Changing a minibinder against an EthD domain protein

The target, from an EthD domain-containing protein of Sphingomonadaceae: MIKIIWLLKRKPGMSKEAFREHYENSHVVLAHKYVGHLLEGYHRNYPIEGWLAPSSKREDGVVEPFEYDYDCITEMRIKDEEAAEEMLRIFNDPVIGKIFVDDEHRFLDRKLVVMLKCDEVNTGTGTGHMAPPKEQLATQSPVLAR

The starting binder, 77 residues long: GKLTAEYDADENIGALFALLLGPPSMEPVPTKEKDDNYPSPRSFRKNSKKQDITAVLFYDKDGKIAKLKLTFDEKKQ

The two are predicted to dock like this:
């Protein structure tokens, strides 16, 4: 799995609401259509509140709101290297690539976009427990005992 | 088939995506491309099961990427 993080800012003069509406109703639909089969996850995180950590420089203990923000933090979980190569090819197709570029011009400040390739580390936050429930161990499925 | 795409630096999102998913995971190769405005391009290639990918990076006078050229050459299956 390959993790990409996108930091996105809205087009100058666009509201946060219009930006989110366009992203969810147009750009996400295009992404799902053309590259959705290559993804294991596609998540948009719209910051609603942000805070700087408390500064030791402030004696009153007031925590300041974060004034410099991105409008969306988007996560892509690409299946594997082969899927990433195919995604790269699709976005570079003259017809498909233009569809994405044209749509991006409708809602993004494209010069401020940041893309990060990440090494994602996950410590047991899935549907599995770090330890099985004690009550269930005696009644495990007759298919296989573990 | 063979697909070639070219980006100027001012068309950054497609180029950023190509740069992040392309050249960092690719092998440097001798450059066959020439451009009088960009005299020292760098070329990268990845040979994969389904396709071979070639990236050519063109640099401005400040050493920043000014143009990117990608070629996808699909292998027979």
């Amino acid at each position: 799995m390959i993790k990409i993080i996108w930091l996105l800012k809205r087009k100058p003069g666009m509201s946060k609401e219009a930006f989110r509406e366009h992203y969810e109703n147009s750009h996400v639909v295009l992404a799902h259509k053309y590259v959705g089969h290559l993804l294991e996850g596609y998540h948009r995180n719209y910051p609603i509140e942000g805070w700087l950590a408390p500064s030791s420089k402030r004696e009153d203990g007031v925590v300041e709101p974060f004034e410099y923000d991105y409008d969306c933090i988007t996560e892509m979980r690409i299946k594997d290297e082969e899927a990433a190569e195919e995604m790269l090819r699709i976005f570079n197709d003259p017809v498909i690539g233009k569809i994405f570029v044209d749509d991006e011009h409708r809602f993004l400040d494209r010069k401020l976009v940041v893309m990060l390739k990440c090494d994602e580390v996950n410590t047991g936050t899935g549907t599995g427990h770090m330890a099985p429930p004690k009550e269930q161990l005696a009644t495990q499925s007759p298919v296989l005992a573990r | 088939g063979k697909l070639t795409a070219e980006y100027d630096a001012d068309e950054n999102i497609g180029a950023l995506f190509a740069l992040l998913l392309g050249p960092p995971s690719m092998e440097p190769v001798p450059t066959k491309e020439k451009d009088d405005n960009y005299p020292s391009p760098r070329s990268f290639r990845k040979n994969s099961k389904k396709q071979d990918i070639t990236a050519v990076l063109f640099y401005d006078k400040d050493g920043k990427i000014a143009k990117l050229k990608l070629t996808f050459d699909e292998k027979k299956q």

At the outset, the binder's first helix lies against a hydrophobic patch of the target that includes Trp6, Leu88, Phe91 and Met115. The binder's strands meet a more polar stretch, including target Glu81, Glu85, Arg89 and Asn92.

All structures and effects here come from comparing computed models, not from measurement. Each variant is made from the best design so far, called the parent, and judged against it. Changes always refer to binder residues.

1. Is the effect of Ala5Ile + Phe17Tyr on predicted affinity positive, negative, or null? Prediction: Negative. In the parent, Ala5 on the first strand rests against target Asn92, and Phe17 on the helix sits among target Trp6, Met87, Leu88, Phe91 and Met115. Burying a tyrosine hydroxyl there may be costly, but the variant cannot be placed reliably, and neither change is tested alone. The parent stays.

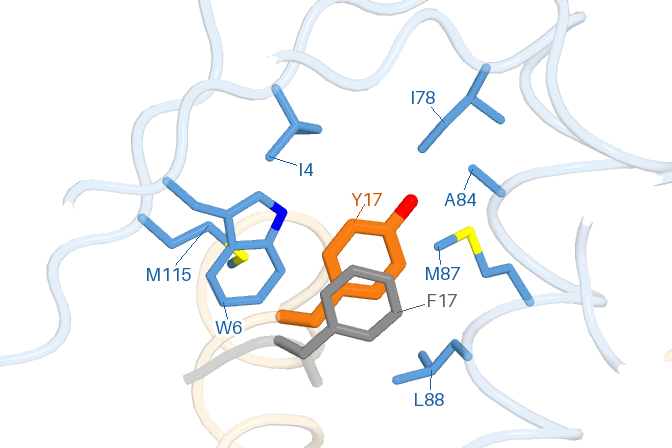
Phe17Tyr, with the old side chain gray, the new one orange, and target residues including Trp6, Leu88 and Met115 blue. These views use one predicted model apiece and draw its polar contacts as dashes; a bond that most other predictions lack is treated as absent in the text.

2. Verdict on Leu3Gln + Ser48Asn? Prediction: Detrimental. The parent's Leu3, on the first strand, touches target Asp93 and Pro94, while its loop residue Ser48 hydrogen-bonds to target Glu85. Either contact could be disturbed, but no dependable binding arrangement emerges to show which. Both changes are dropped.

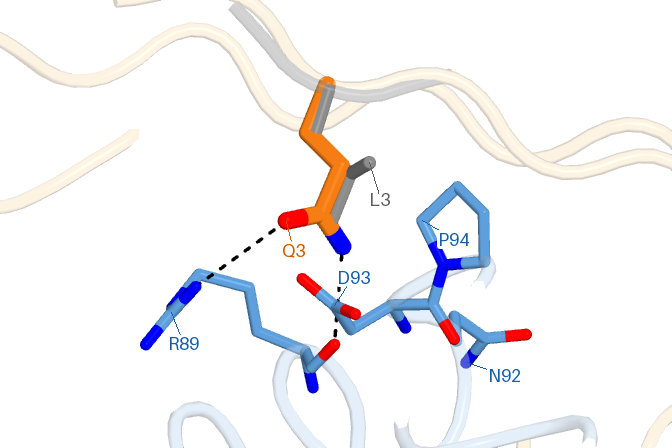
Leu3Gln beside target Arg89, Asn92, Asp93 and Pro94.

3. Which label fits Asn12Gln + Leu16Pro: beneficial, detrimental, or neutral? Prediction: Neutral. In the loop before the helix, Gln12 leans on target Arg110, which Asn12 only grazes. Helix position 16 remains marginal as proline. The binder shifts and its Leu21 leaves target Ile4, so gain and loss may cancel. The parent stays.

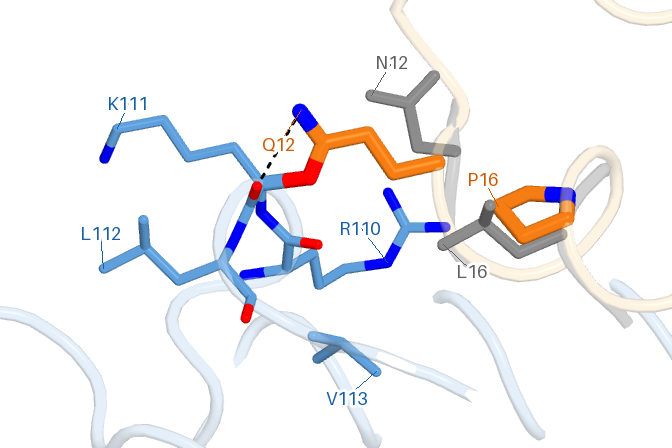
Asn12Gln + Leu16Pro with target Arg110 through Val113.

4. Should Tyr7Asn + Ile13Pro + Leu70Asn be expected to bind worse than the parent? Prediction: Yes, worse. In the parent, strand residue Tyr7 hydrogen-bonds to target Asn92, Leu70 on the fourth strand brushes it, and helix residue Ile13 meets target Arg110 and Val113. The variant has no trustworthy placement and is dropped. Losing two hydrophobic side chains might unsettle the interface or the binder's own fold.

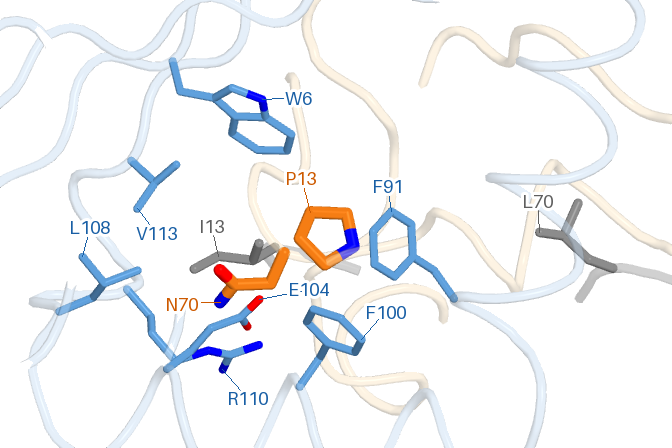
Ile13Pro + Leu70Asn overlaid on the parent's pose, with target Trp6, Phe91, Arg110 and Val113.

5. What is the expected affinity change for Leu16Val + Phe17Thr + Lys50Glu? Prediction: A decrease. Where this variant sits is uncertain, so only the parent offers clues. Threonine probably cannot fill the hydrophobic space of Phe17, and both it and valine are poor helix formers. Loop residue Lys50 forms a salt bridge with target Glu82, which glutamate would tend to repel. Nothing is kept.

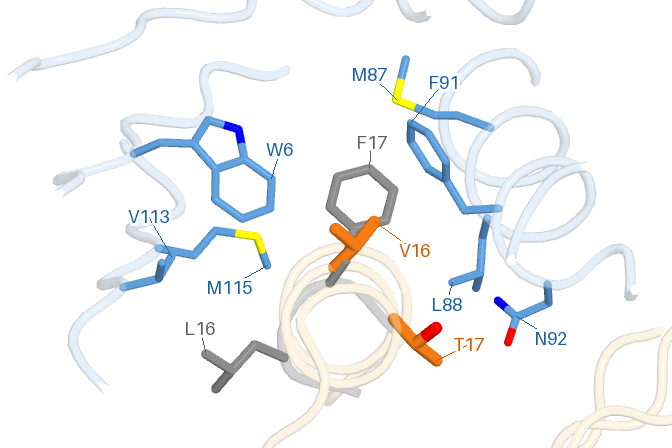
Phe17Thr + Leu16Val overlaid on the parent's pose, with target Trp6, Phe91, Val113 and Met115.

6. Does Phe17Trp + Phe72Glu reduce the binder's modelled affinity? Prediction: Yes, it reduces it. Phe72, on the fourth strand, covers target Leu88, Arg89 and Asn92 in the parent. Glutamate would put a charge beside that leucine, and tryptophan may crowd the hydrophobic patch, though the modelled complex is too uncertain to confirm either idea. The parent stays.

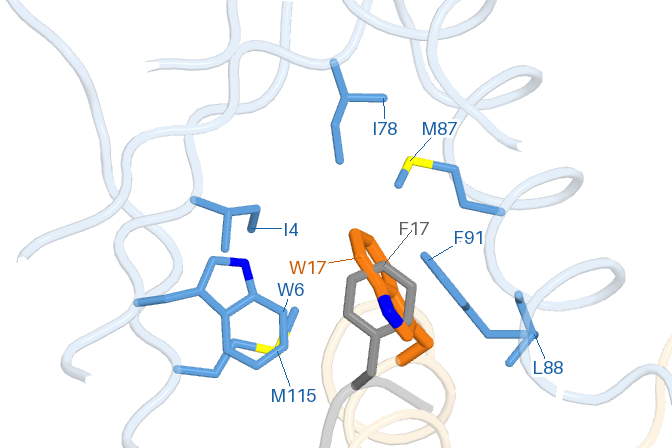
Phe17Trp among target Trp6, Met87, Leu88, Phe91 and Met115.

7. Is the effect of Gln51Lys + Phe72Val on computed affinity positive, negative, or null? Prediction: Negative. The parent's Gln51, on the third strand, hydrogen-bonds to the backbone of target Glu85. Lysine may not reproduce that bond, and valine has less reach than Phe72 toward target Leu88. The variant finds no convincing fit and is set aside.

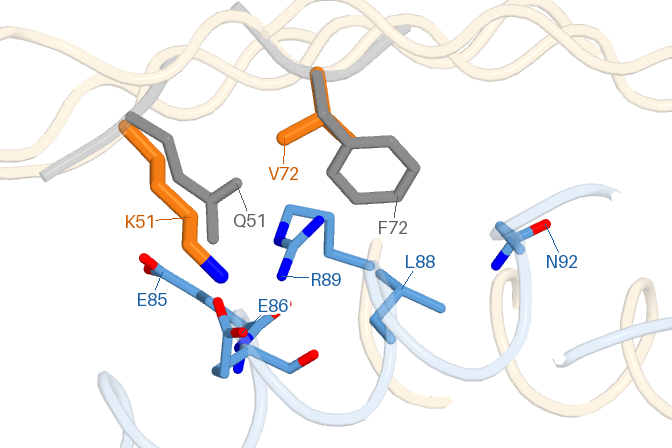
Gln51Lys + Phe72Val overlaid on the parent's pose, with target Glu85, Leu88, Arg89 and Asn92.

8. Verdict on Leu16Ala + Phe17Leu + Lys34Asp? Prediction: Neutral. Ala16 settles against target Met115, while Leu17 retains only target Leu88 from the broad footprint of Phe17, and binder Leu21 loses target Ile4. Loop position 34 has no lasting contact either way. Leucine may be tolerable because it remains hydrophobic, but the parent stays.

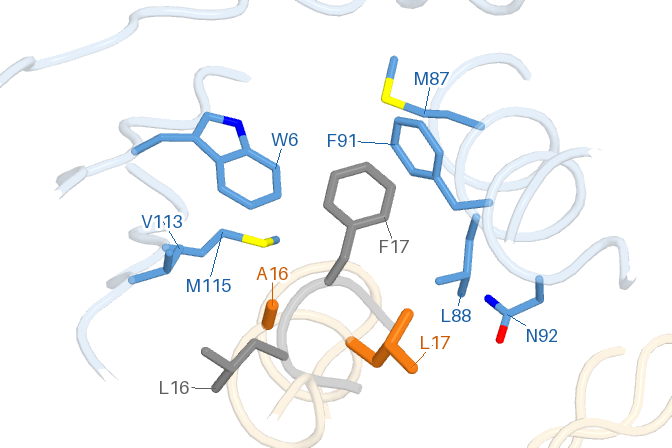
Phe17Leu + Leu16Ala near target Trp6, Leu88, Phe91 and Met115.

9. Which label fits Tyr7Asn + Glu11Gln + Gly22Tyr + Lys46Asn: beneficial, detrimental, or neutral? Prediction: Beneficial. Asn7 preserves the hydrogen bond to target Asn92. On the second strand, Asn46 trades salt bridges with target Glu81 and Glu85 for a hydrogen bond to Glu85, while positions 11 and 22 stay peripheral. Binder Phe17 exchanges target Met115 for Ile78 and Ala84, and binder Leu16 picks up Met115. These mixed contacts do not explain the gain. This variant becomes the parent.

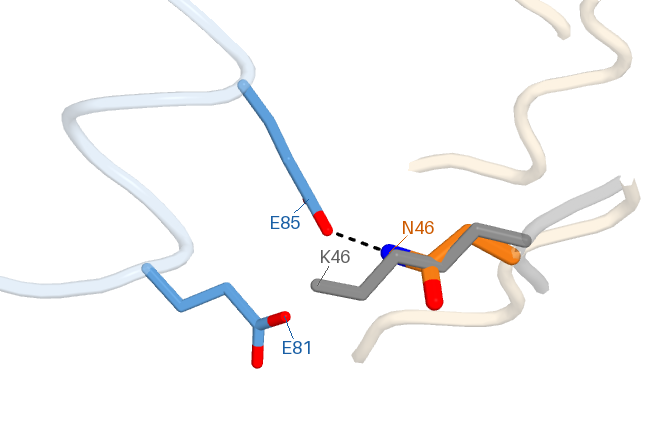
Lys46Asn facing target Glu81 and Glu85.

10. Should Gln11Glu + Tyr22Val be expected to bind worse than the parent? Prediction: No, it should bind better. Both old residues merely skim the target. Now loop residue Glu11 makes a backbone hydrogen bond to target Arg110, and Val22 on the helix fits against target Glu85 and Leu88. The binder also shifts, with its Asn12 hydrogen-bonding to the backbone of target Phe91 and touching Val101. This new seating may underlie the gain, and both changes carry forward.

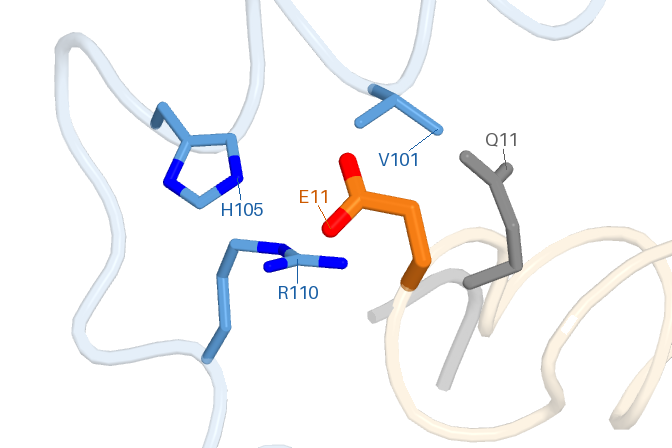
Gln11Glu near target Val101, His105 and Arg110.

11. What is the expected affinity change for Asn46Lys + Leu68Phe + Leu70Met? Prediction: A large increase. Lys46 replaces a hydrogen bond with restored salt bridges to target Glu81 and Glu85. On the fourth strand, Met70 keeps leucine's contact with target Asn92 and adds Leu88, while position 68 still only grazes Asn92. Charge pairing and extra hydrophobic contact plausibly both help. All three changes are kept.

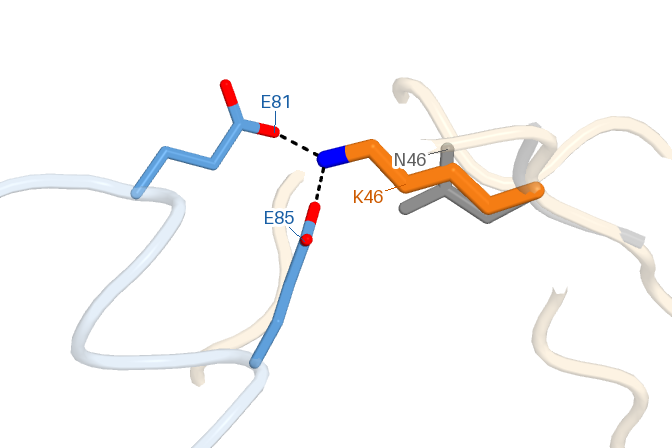
Asn46Lys facing target Glu81 and Glu85.

12. Does Glu11Phe + Asn12Gln + Lys46Arg reduce predicted affinity? Prediction: Yes, greatly. Arg46 keeps the salt bridges, which points suspicion at the loop. Phe11 lies against target Gly97, Lys98 and Val101 but loses the backbone bond to Arg110, and Gln12 loses the bond to target Phe91 as the binder shifts. Asn12Gln may be tolerated in variant 3 because that parent has no such bond to lose. Nothing is kept.

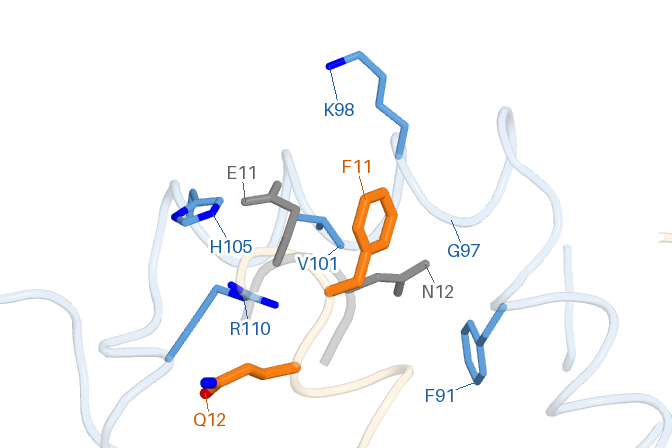
Glu11Phe + Asn12Gln with target Phe91, Gly97, Lys98, Val101 and Arg110.

13. Is the effect of Leu16Tyr + Gln51Met on modelled affinity positive, negative, or null? Prediction: Positive. Gln51 hardly reaches the target in this parent, whereas Met51 lies along target Glu85 and Arg89, perhaps using the nonpolar stems of those charged side chains. Position 16 has no stable contact before or after, and binder Ile13 gains target Glu104. Both changes join the parent.

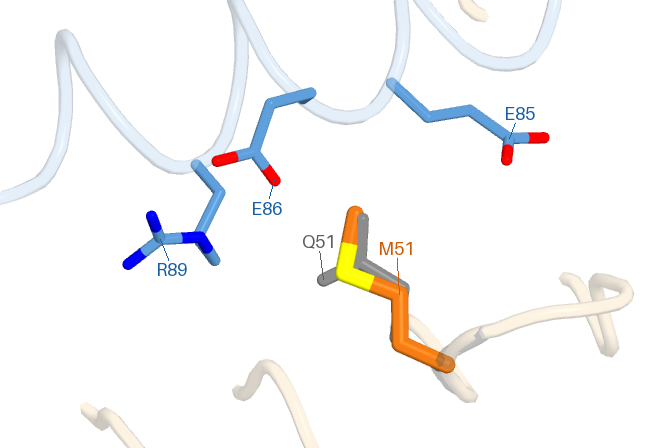
Gln51Met beside target Glu85, Glu86 and Arg89.

14. Verdict on Glu11Asp + Val22Gly? Prediction: Strongly detrimental. Asp11 retains the backbone bond to target Arg110, but Gly22 gives up valine's contacts with target Ala84, Glu85 and Leu88. Binder Phe17 and Leu21 also lose target Val113 and Met115, respectively. Glycine is the likelier cause, since it removes a side chain and can loosen a helix. The parent stays.

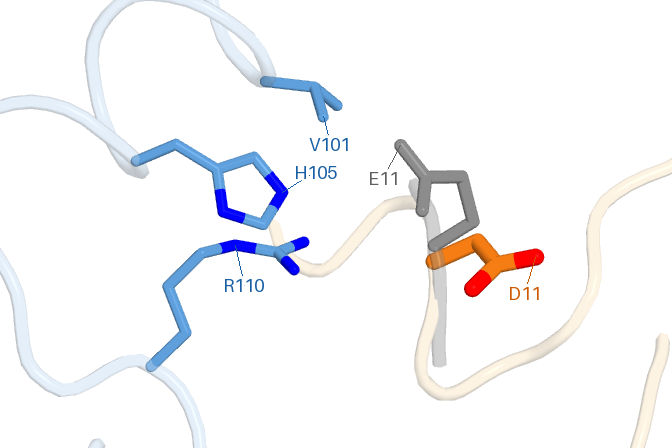
Glu11Asp near target Val101, His105 and Arg110.

15. Which label fits Asn12Gln + Phe72Met: beneficial, detrimental, or neutral? Prediction: Detrimental, by a wide margin. Gln12 again lacks asparagine's bond to the backbone of target Phe91, suggesting that its extra carbon misplaces the amide. Met72 holds target Leu88 and Arg89 but lets go of Asn92, and binder Val22 loses target Leu88. Either change could contribute, and neither is kept.

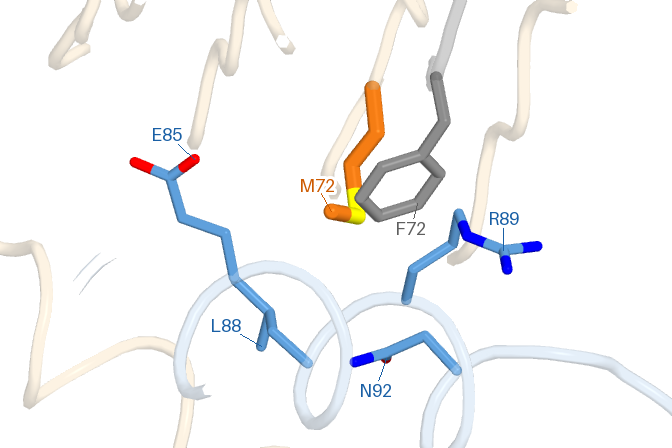
Phe72Met with target Glu85, Leu88, Arg89 and Asn92.

16. Should Asp10Ala + Gly14Ala + Pro23Leu be expected to bind worse than the parent? Prediction: No, it should bind better. Where the old residues make only glancing contact, loop residue Ala10 forms a backbone hydrogen bond to target Arg110 and Ala14 nestles against target Phe91. Position 23 stays off the interface, though replacing glycine and proline may steady the helix. All three changes carry forward.

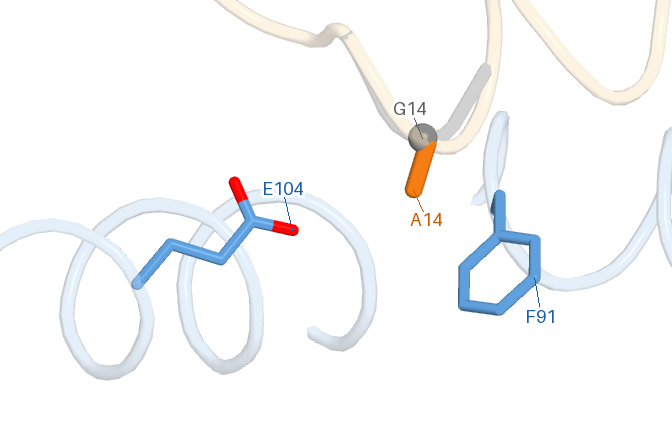
Gly14Ala beside target Phe91 and Glu104.

17. What is the expected affinity change for Ala14Leu + Ala18Val + Lys46Pro? Prediction: A decrease. The larger helix residues touch more of the target: Leu14 adds target Trp6, Phe100 and Glu104, and Val18 adds target Met87 and Phe91. However, Pro46 loses the salt bridges and may distort its strand, while binder Glu74 approaches the like-charged target Glu86. Those costs may outweigh the added packing. The parent stays.

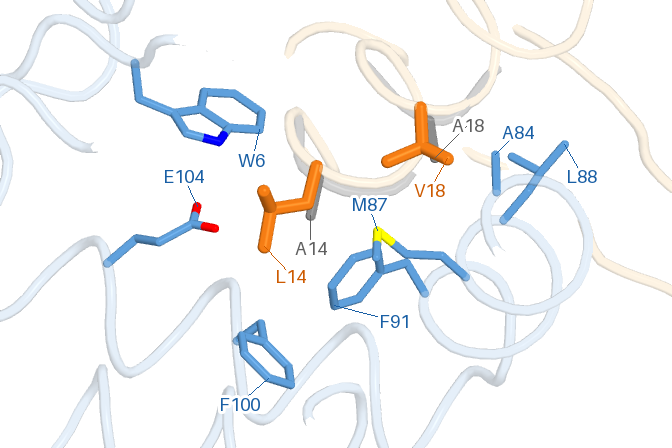
Ala14Leu + Ala18Val among target Trp6, Met87, Leu88, Phe91 and Phe100.

18. Does Asn7Ala + Phe17Leu + Val22Phe reduce computed affinity? Prediction: Yes, sharply. Ala7 lacks the hydrogen bond to target Asn92, and binder Asn12 loses its hold on target Phe91 and Val101. Leu17 keeps target Trp6 and Met115 but not Val113, while Phe22 meets the same residues as valine. Since Leu17 is tolerated in variant 8, the lost hydrogen bonds may matter more, although that variant has a different parent. Nothing is kept.

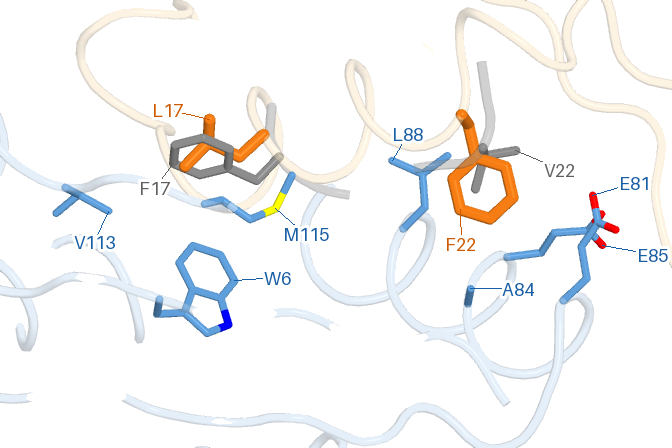
Val22Phe + Phe17Leu with target Trp6, Ala84, Glu85, Leu88 and Met115.

The best design is variant 16, predicted to bind far better than the start. Its net changes are Tyr7Asn + Asp10Ala + Gly14Ala + Leu16Tyr + Gly22Val + Pro23Leu + Gln51Met + Leu68Phe + Leu70Met, and its interface is modelled with confidence.

Its sequence: GKLTAENDAAENIAAYFALLLVLPSMEPVPTKEKDDNYPSPRSFRKNSKKMDITAVLFYDKDGKIAKFKMTFDEKKQ

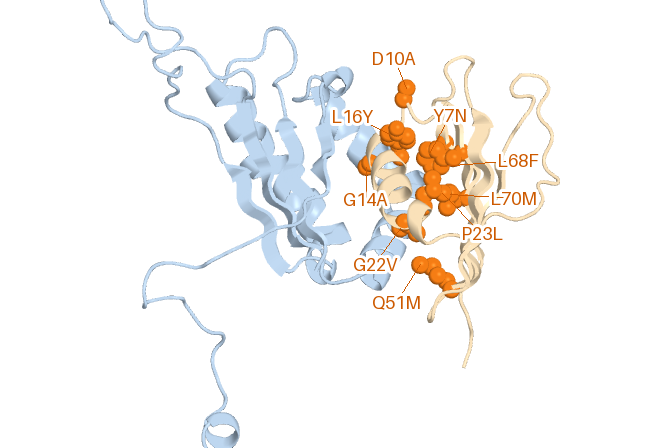
The whole final complex, with the target pale blue, the binder pale orange, and side chains that differ from the start as orange spheres.

What does this target want from a binder? The predictions favor a helix with a hydrophobic face of well-matched sizes. Binder Ile13, Phe17 and Leu21 together cover target Ile4, Trp6, Val113 and Met115. Small alanines at binder positions 14, 15 and 18 lie against target Phe91 and Leu88, and a compact valine at 22 meets target Ala84, Glu85 and Leu88.

Around that face, they favor precisely placed polar groups: Asn12 for the backbone of target Phe91, the loop backbone at 10 and 11 for target Arg110, a hydrogen-bonding side chain at 7 for target Asn92, and lysine at 46 for target Glu81 and Glu85. On the binder's strands, Met51, Met70 and Phe72 supply large nonpolar surfaces along the target helix from Glu85 to Asn92.

The predictions disfavor variants that put a polar or larger residue at 17, replace Phe72, lengthen Asn12 once its hydrogen bond is in place, cut back the side chain to alanine at 7 or glycine at 22, or put proline at 46. Added contact alone does not ensure a better design. Because every variant combines changes, each of these preferences remains an inference.